# Shaping a minibinder for a Marinomonas LysR protein

The target is a LysR substrate binding domain-containing protein from Marinomonas.

Target sequence: MNELWLGACVDEANYVFLLPNRPVLPDPVDIGFLKKPDVSILIDLNGNHWRKIFTIMAKLAAPSYDSWKVFRDKELLTKVGIAFSLDQLRDYRGVVFIVGNTFREGLPVVSSAQEIGEVHTSFVYLPYVWCPYLDYRQFPNILIEALREYILEKKC

Starting binder: MSEEERERRRRRRRELLRRAREVIRRLRRFIREVRGNPFLLAQAEKLLRTARILYRQGNPEQSGELEQVEFDFKYIQILHRRARRRARRQ

Predicted structure:
Amino acid sequence: MNELWLGACVDEANYVFLLPNRPVLPDPVDIGFLKKPDVSILIDLNGNHWRKIFTIMAKLAAPSYDSWKVFRDKELLTKVGIAFSLDQLRDYRGVVFIVGNTFREGLPVVSSAQEIGEVHTSFVYLPYVWCPYLDYRQFPNILIEALREYILEKKC
Amino acid sequence: MSEEERERRRRRRRELLRRAREVIRRLRRFIREVRGNPFLLAQAEKLLRTARILYRQGNPEQSGELEQVEFDFKYIQILHRRARRRARRQ
């Protein structure tokens, strides 16, 4: 209960992103904000670093790729949850993005995972998706699009 | 808006336009180099379209979108170099 969770809860989230870093939150913050965070407020408090994080999350998670910008701004954190530790995932059954290298000792990439991309890569063994940190220098759009399409294909 | 704020915005706009023009020029050259690779050609053409839109709009608040184009371009240049190395070994 002391561990931060942002956005859609375990029972409702279409996807969960396990992130190594927490954003700066409004002070004081309440439960209403934590369950339905305002992305614009978080971007204002956190700057371009977190705008890029939310943008990549939206590109991966939007129902229609072409609408990712509106999705980021209006719906992202009503459909997606953000966790910050592996322990928070024990009851989540949907697709989880394991972001960056921080968590890979605790949940290693399995040998049967499908590798997506070249130079910058992701690994998929549903429900787990091991992906780069959410920064364009590590996660180019080509990889984002390929990973999104692979996940959507395999979930069917 | 104060005159100081207008001048800062004009400077940011000029820099954005300069960077966009440069990446457009380099993408056009790269497209000629990758004609034989349909995947890289399609990706380069997509980046070129995006860069041209950013240039026409000239909005300094879109510097992050231009930065993304620049990083994606670096990435496809790396993919091209790797593909050429593989072709030479075969």

All structures and binding outcomes here are computed predictions, and none has been measured.

## The middle of binder helix 3

Trial 1. True or false: Q68E is predicted to weaken binding to the target.

Prediction: False, modelled binding becomes stronger. The binder's glutamine hydrogen-bonds to target K59 and N141 and rests against target Y136. Glutamate keeps the Y136 and N141 contacts and turns the K59 bond into a salt bridge. The gain probably comes from placing a negative charge beside the lysine with almost no change of shape. Q68E enters the parent sequence, the best design so far, on which each new trial builds.

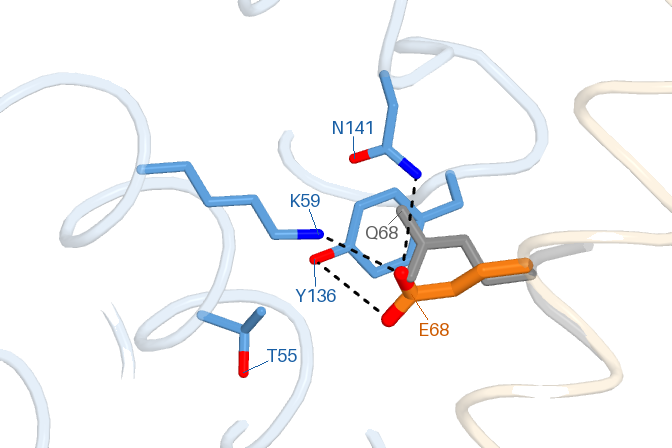
Binder Q68E, with the old side chain in gray, the new one in orange, and target T55, K59, Y136 and N141 in blue. In every panel, a dashed line is a polar contact in that particular model; a bond that most other predictions lack is treated as absent in the text.

Trial 2. Does F71Y compromise predicted binding relative to the parent sequence?

Prediction: No, it is an improvement. Phenylalanine lies against target R137, whereas tyrosine touches both R137 and Y136. Binder Y75 also settles against target E118. The added hydroxyl may suit these neighbors, which both combine a flat surface with polar groups. F71Y is carried forward.

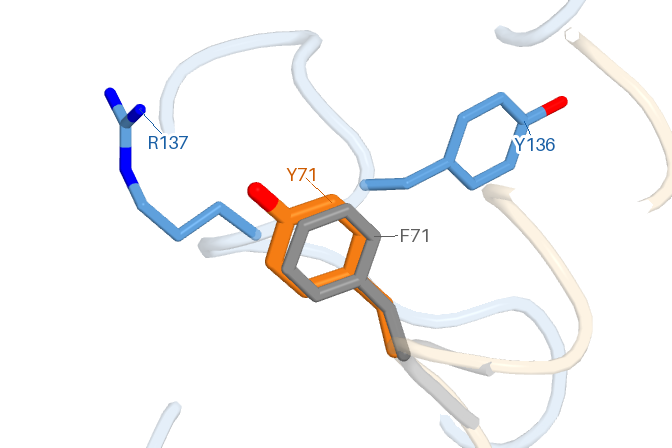
Binder F71Y with target Y136 and R137.

Trial 3. Tell me whether the Y75W variant gains or loses predicted affinity for the target.

Prediction: It loses a great deal of computed affinity. Binder Y75 hydrogen-bonds to the backbone of target E118 and nestles among target E118, V119, H120, P140 and I142. With tryptophan, the binder cannot be placed reliably, so its new contacts are unknown. The larger ring may not fit, and it lacks tyrosine's hydroxyl. Y75 stays.

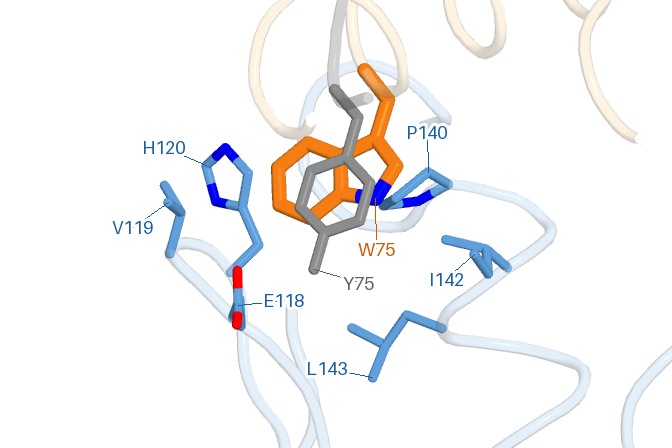
Binder Y75W with target E118, V119, H120, P140, I142 and L143.

Trial 4. Does the D72I variant represent an improvement in modelled binding?

Prediction: No, it is a large regression. Binder D72 sits against target N141 and hydrogen-bonds to its backbone. The isoleucine variant adopts a different pose, in which this residue meets target N21 and Y133. A branched, nonpolar side chain cannot supply that hydrogen bond, which may be why the original arrangement is lost. The substitution is discarded.

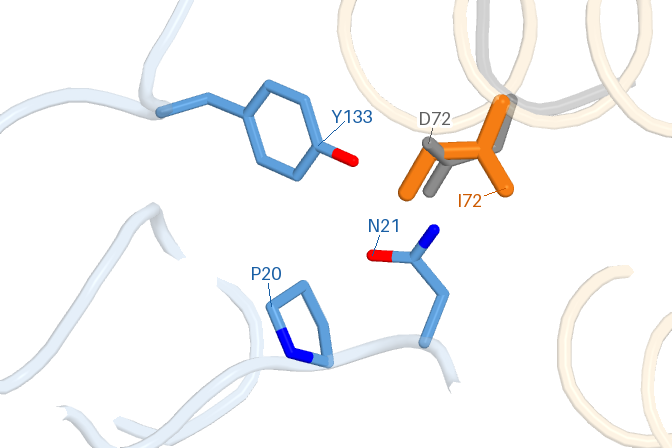
Binder D72I with target P20, N21 and Y133, the old binder laid onto the new pose.

Trial 5. True or false: D72N makes the design a weaker binder in the model.

Prediction: False, it is expected to bind more strongly. Like aspartate, asparagine touches target N141 and bonds to its backbone. Elsewhere, binder F39 reaches target I142, binder E65 forms a salt bridge with target R51, and binder E67 trades a salt bridge with target K52 for a hydrogen bond to target Y136. Binder E68 loses its bond to target N141, and binder Y75 no longer leans on target E118.

Removing the charge while keeping the size and hydrogen bonding may let the helix seat better, although no single shifted contact can take the credit. D72N joins the parent sequence.

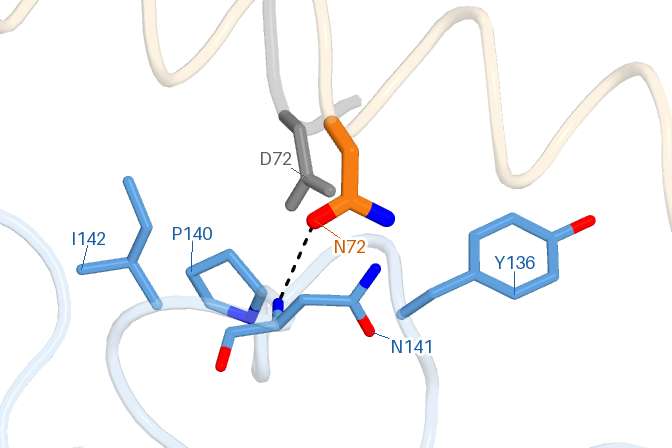
Binder D72N with target Y136, P140, N141 and I142.

## The flanks of the interface

Trial 6. Does G64W compromise computed binding relative to the parent sequence?

Prediction: No, it roughly matches it. Binder G64, earlier in helix 3, hydrogen-bonds to target Y136 through its own backbone. Tryptophan preserves that bond and lies against target R51, while binder E65 switches its salt bridge from target R51 to K69. There appears to be room for bulk here, but no net reward. The parent sequence keeps glycine.

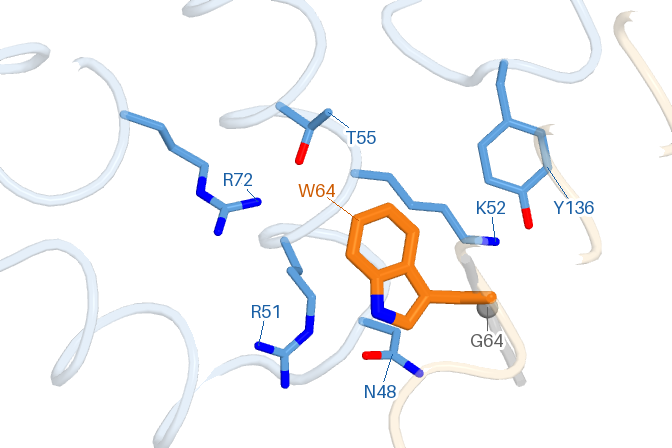
Binder G64W with target N48, R51, K52, T55, R72 and Y136.

Trial 7. Tell me whether the R82Y variant is expected to gain or lose affinity.

Prediction: Its modelled affinity falls sharply. Binder R82, toward the far end of helix 3, touches target E118 and V119 and forms a salt bridge with E118. Tyrosine only grazes V119. Binder E68 gains a salt bridge with target R51 and binder Y75 meets target V119, but these do not compensate. A long, positive side chain seems important opposite the acidic E118, and R82 is retained.

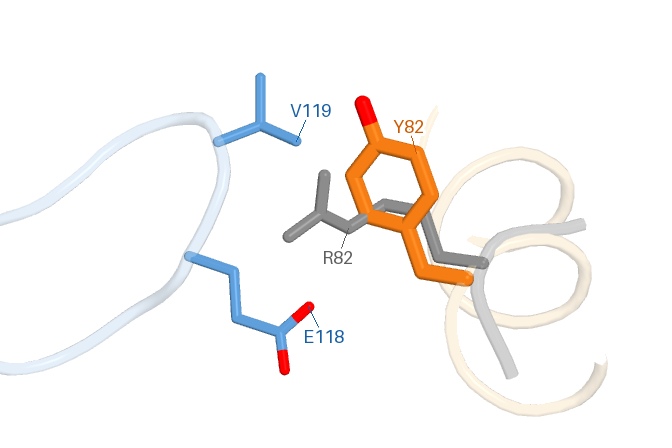
Binder R82Y with target E118 and V119.

Trial 8. Does the F39D variant improve predicted binding to the target?

Prediction: No, it is a regression. Binder F39, on helix 2, rests on target I142, whereas aspartate finds no lasting partner. Contacts along helix 3 also shift, with binder L79 reaching target I142 and binder R82 losing its packing against target E118. A short, charged side chain is probably poor cover for the nonpolar isoleucine. F39 remains.

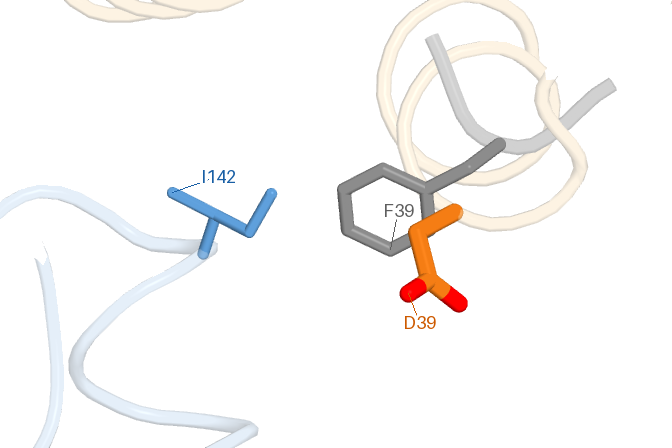
Binder F39D with target I142.

Trial 9. True or false: G64D weakens modelled binding.

Prediction: False, predicted binding barely shifts. Aspartate keeps glycine's backbone bond to target Y136, hydrogen-bonds to target N48, and touches N48 and K52. Meanwhile, binder E65 loses its salt bridge with target R51. As with tryptophan, gains and losses may cancel, so added contacts need not mean a better design. G64D is not adopted.

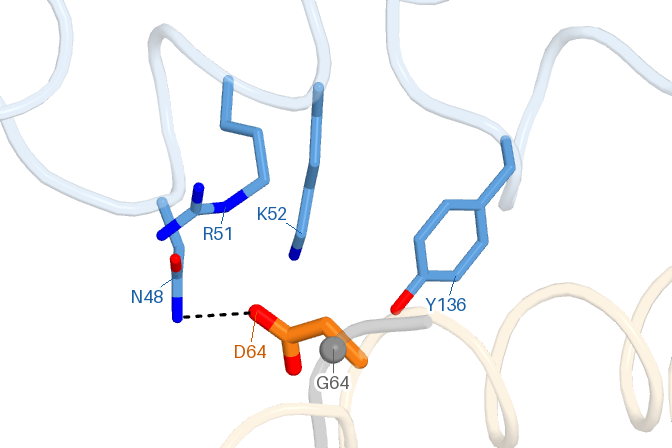
Binder G64D with target N48, R51, K52 and Y136.

Trial 10. Is L79N expected to compromise binding relative to the parent sequence?

Prediction: Yes, severely. Binder L79, between Y75 and R82 on the same face of helix 3, lies against target E118. Asparagine touches target I142 instead. That exchange alone hardly explains so large a loss. Leucine may help by shielding nearby polar bonds from water, and it also favors a helix more than asparagine does. L79 stays.

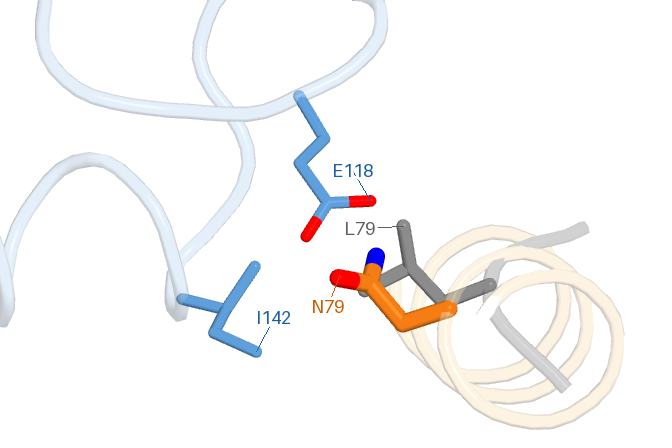
Binder L79N with target E118 and I142.

## Facing the target's Y136 to N141 stretch

Trial 11. Tell me whether the Y71F variant gains or loses computed affinity.

Prediction: It suffers a large loss of predicted affinity. This substitution restores the starting residue in a parent sequence that now carries N72. Both rings contact target Y136 and R137, and binder L79 gains a contact with target I142, so the contacts do not explain the drop. Still, the result agrees with trial 2 in favoring the hydroxyl, and Y71 is kept.

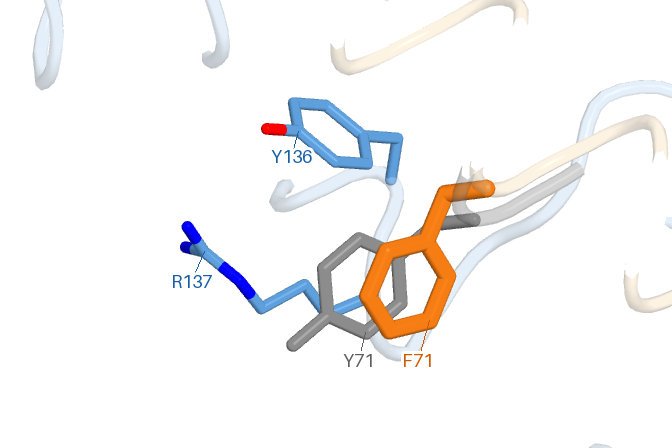
Binder Y71F with target Y136 and R137.

Trial 12. Does the Y71N variant represent an improvement in expected binding?

Prediction: No, it is a step backward. Asparagine, like tyrosine, touches target Y136 and R137. Binder E67 gives up its hydrogen bond to target Y136, engages target N48 and K52, and comes near the like charge of target D135. Asparagine costs less than phenylalanine does, suggesting that a polar group matters here and that a ring alone is insufficient. Tyrosine offers both and remains in place.

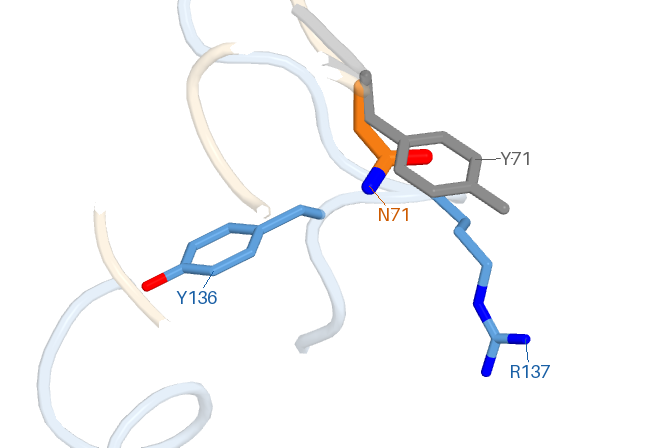
Binder Y71N with target Y136 and R137.

Trial 13. True or false: N72H is predicted to make a weaker binder.

Prediction: True, computed binding becomes far weaker. Binder N72 fits against target N141 and bonds to its backbone, but the histidine variant yields no trustworthy pose. Although histidine can form hydrogen bonds, its ring is plausibly too bulky for this spot. The parent sequence is unchanged.

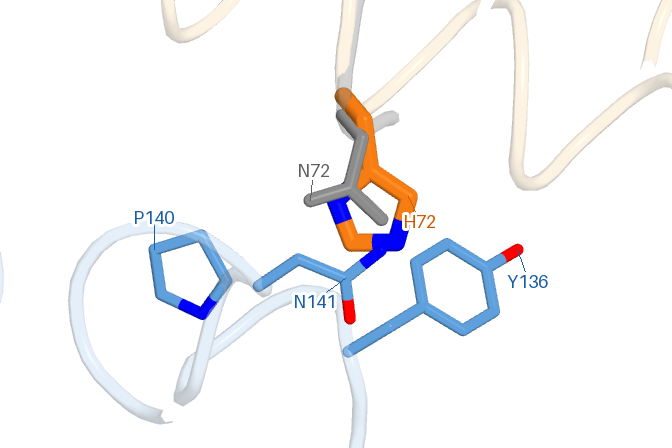
Binder N72H with target Y136, P140 and N141.

Trial 14. Does N72G compromise modelled binding relative to the parent sequence?

Prediction: Yes, it does. Glycine loses the contacts with target N141 and only brushes target P140. Among other shifts, binder E65 parts from target R51, and binder E67 leaves target Y136 for the vicinity of K52 and D135. The penalty is smaller than for histidine or isoleucine, perhaps because a gap is easier to tolerate than an ill-fitting side chain. N72G is set aside.

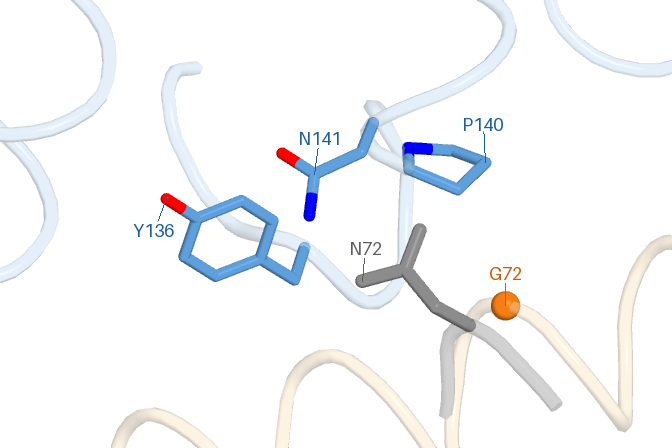
Binder N72G with target Y136, P140 and N141.

Trial 15. Tell me whether the N72Q variant gains or loses affinity in the model.

Prediction: Its expected affinity drops steeply. Glutamine keeps the contacts with target N141, adds further hydrogen bonding to it, and touches target P140. Binder Y71, Y75 and L79 also gain contacts, but binder E65 loses target R51 and binder E67 loses target Y136. The extra methylene may nudge the helix out of its preferred seat, though the contacts do not clearly account for the size of the loss. N72 stays.

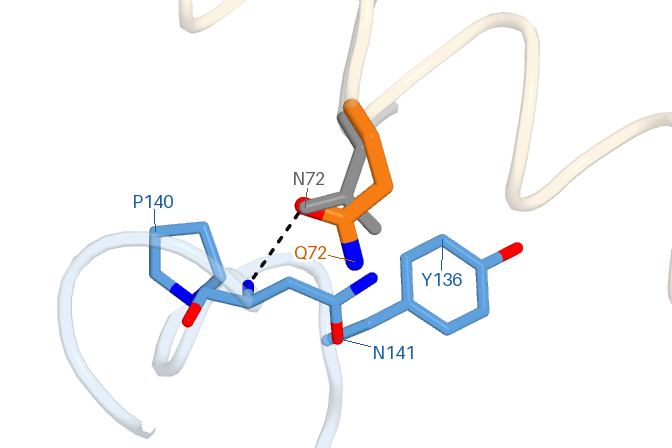
Binder N72Q with target Y136, P140 and N141.

## The interface as a whole

The best design carries Q68E, F71Y and D72N. It has a confidently modelled interface and is predicted to bind far better than the starting binder.

Final binder: MSEEERERRRRRRRELLRRAREVIRRLRRFIREVRGNPFLLAQAEKLLRTARILYRQGNPEQSGELEEVEYNFKYIQILHRRARRRARRQ

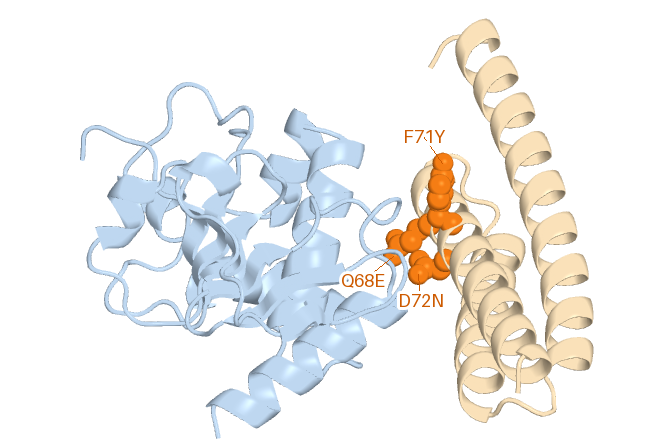
The final complex, with the target in pale blue, the binder in pale orange, and side chains that differ from the start as orange spheres.

The predictions favor an interface carried by binder helix 3. At its center they prefer glutamate at 68 opposite target K59, tyrosine at 71 against target Y136 and R137, and the short, neutral amide of asparagine at 72 beside the backbone of target N141. Farther along, they favor keeping tyrosine at 75 among target H120, P140 and I142, with leucine at 79 and a positive arginine at 82 against target E118. On helix 2, they favor nonpolar F39 over aspartate for covering target I142.

Binder position 64 accepts tryptophan or aspartate without predicted benefit. The modelled results argue against enlarging the ring at 75, removing the hydroxyl at 71 or the charge at 82, placing a small polar residue at 39, 71 or 79, and giving position 72 a longer, bulkier or nonpolar side chain, or none at all.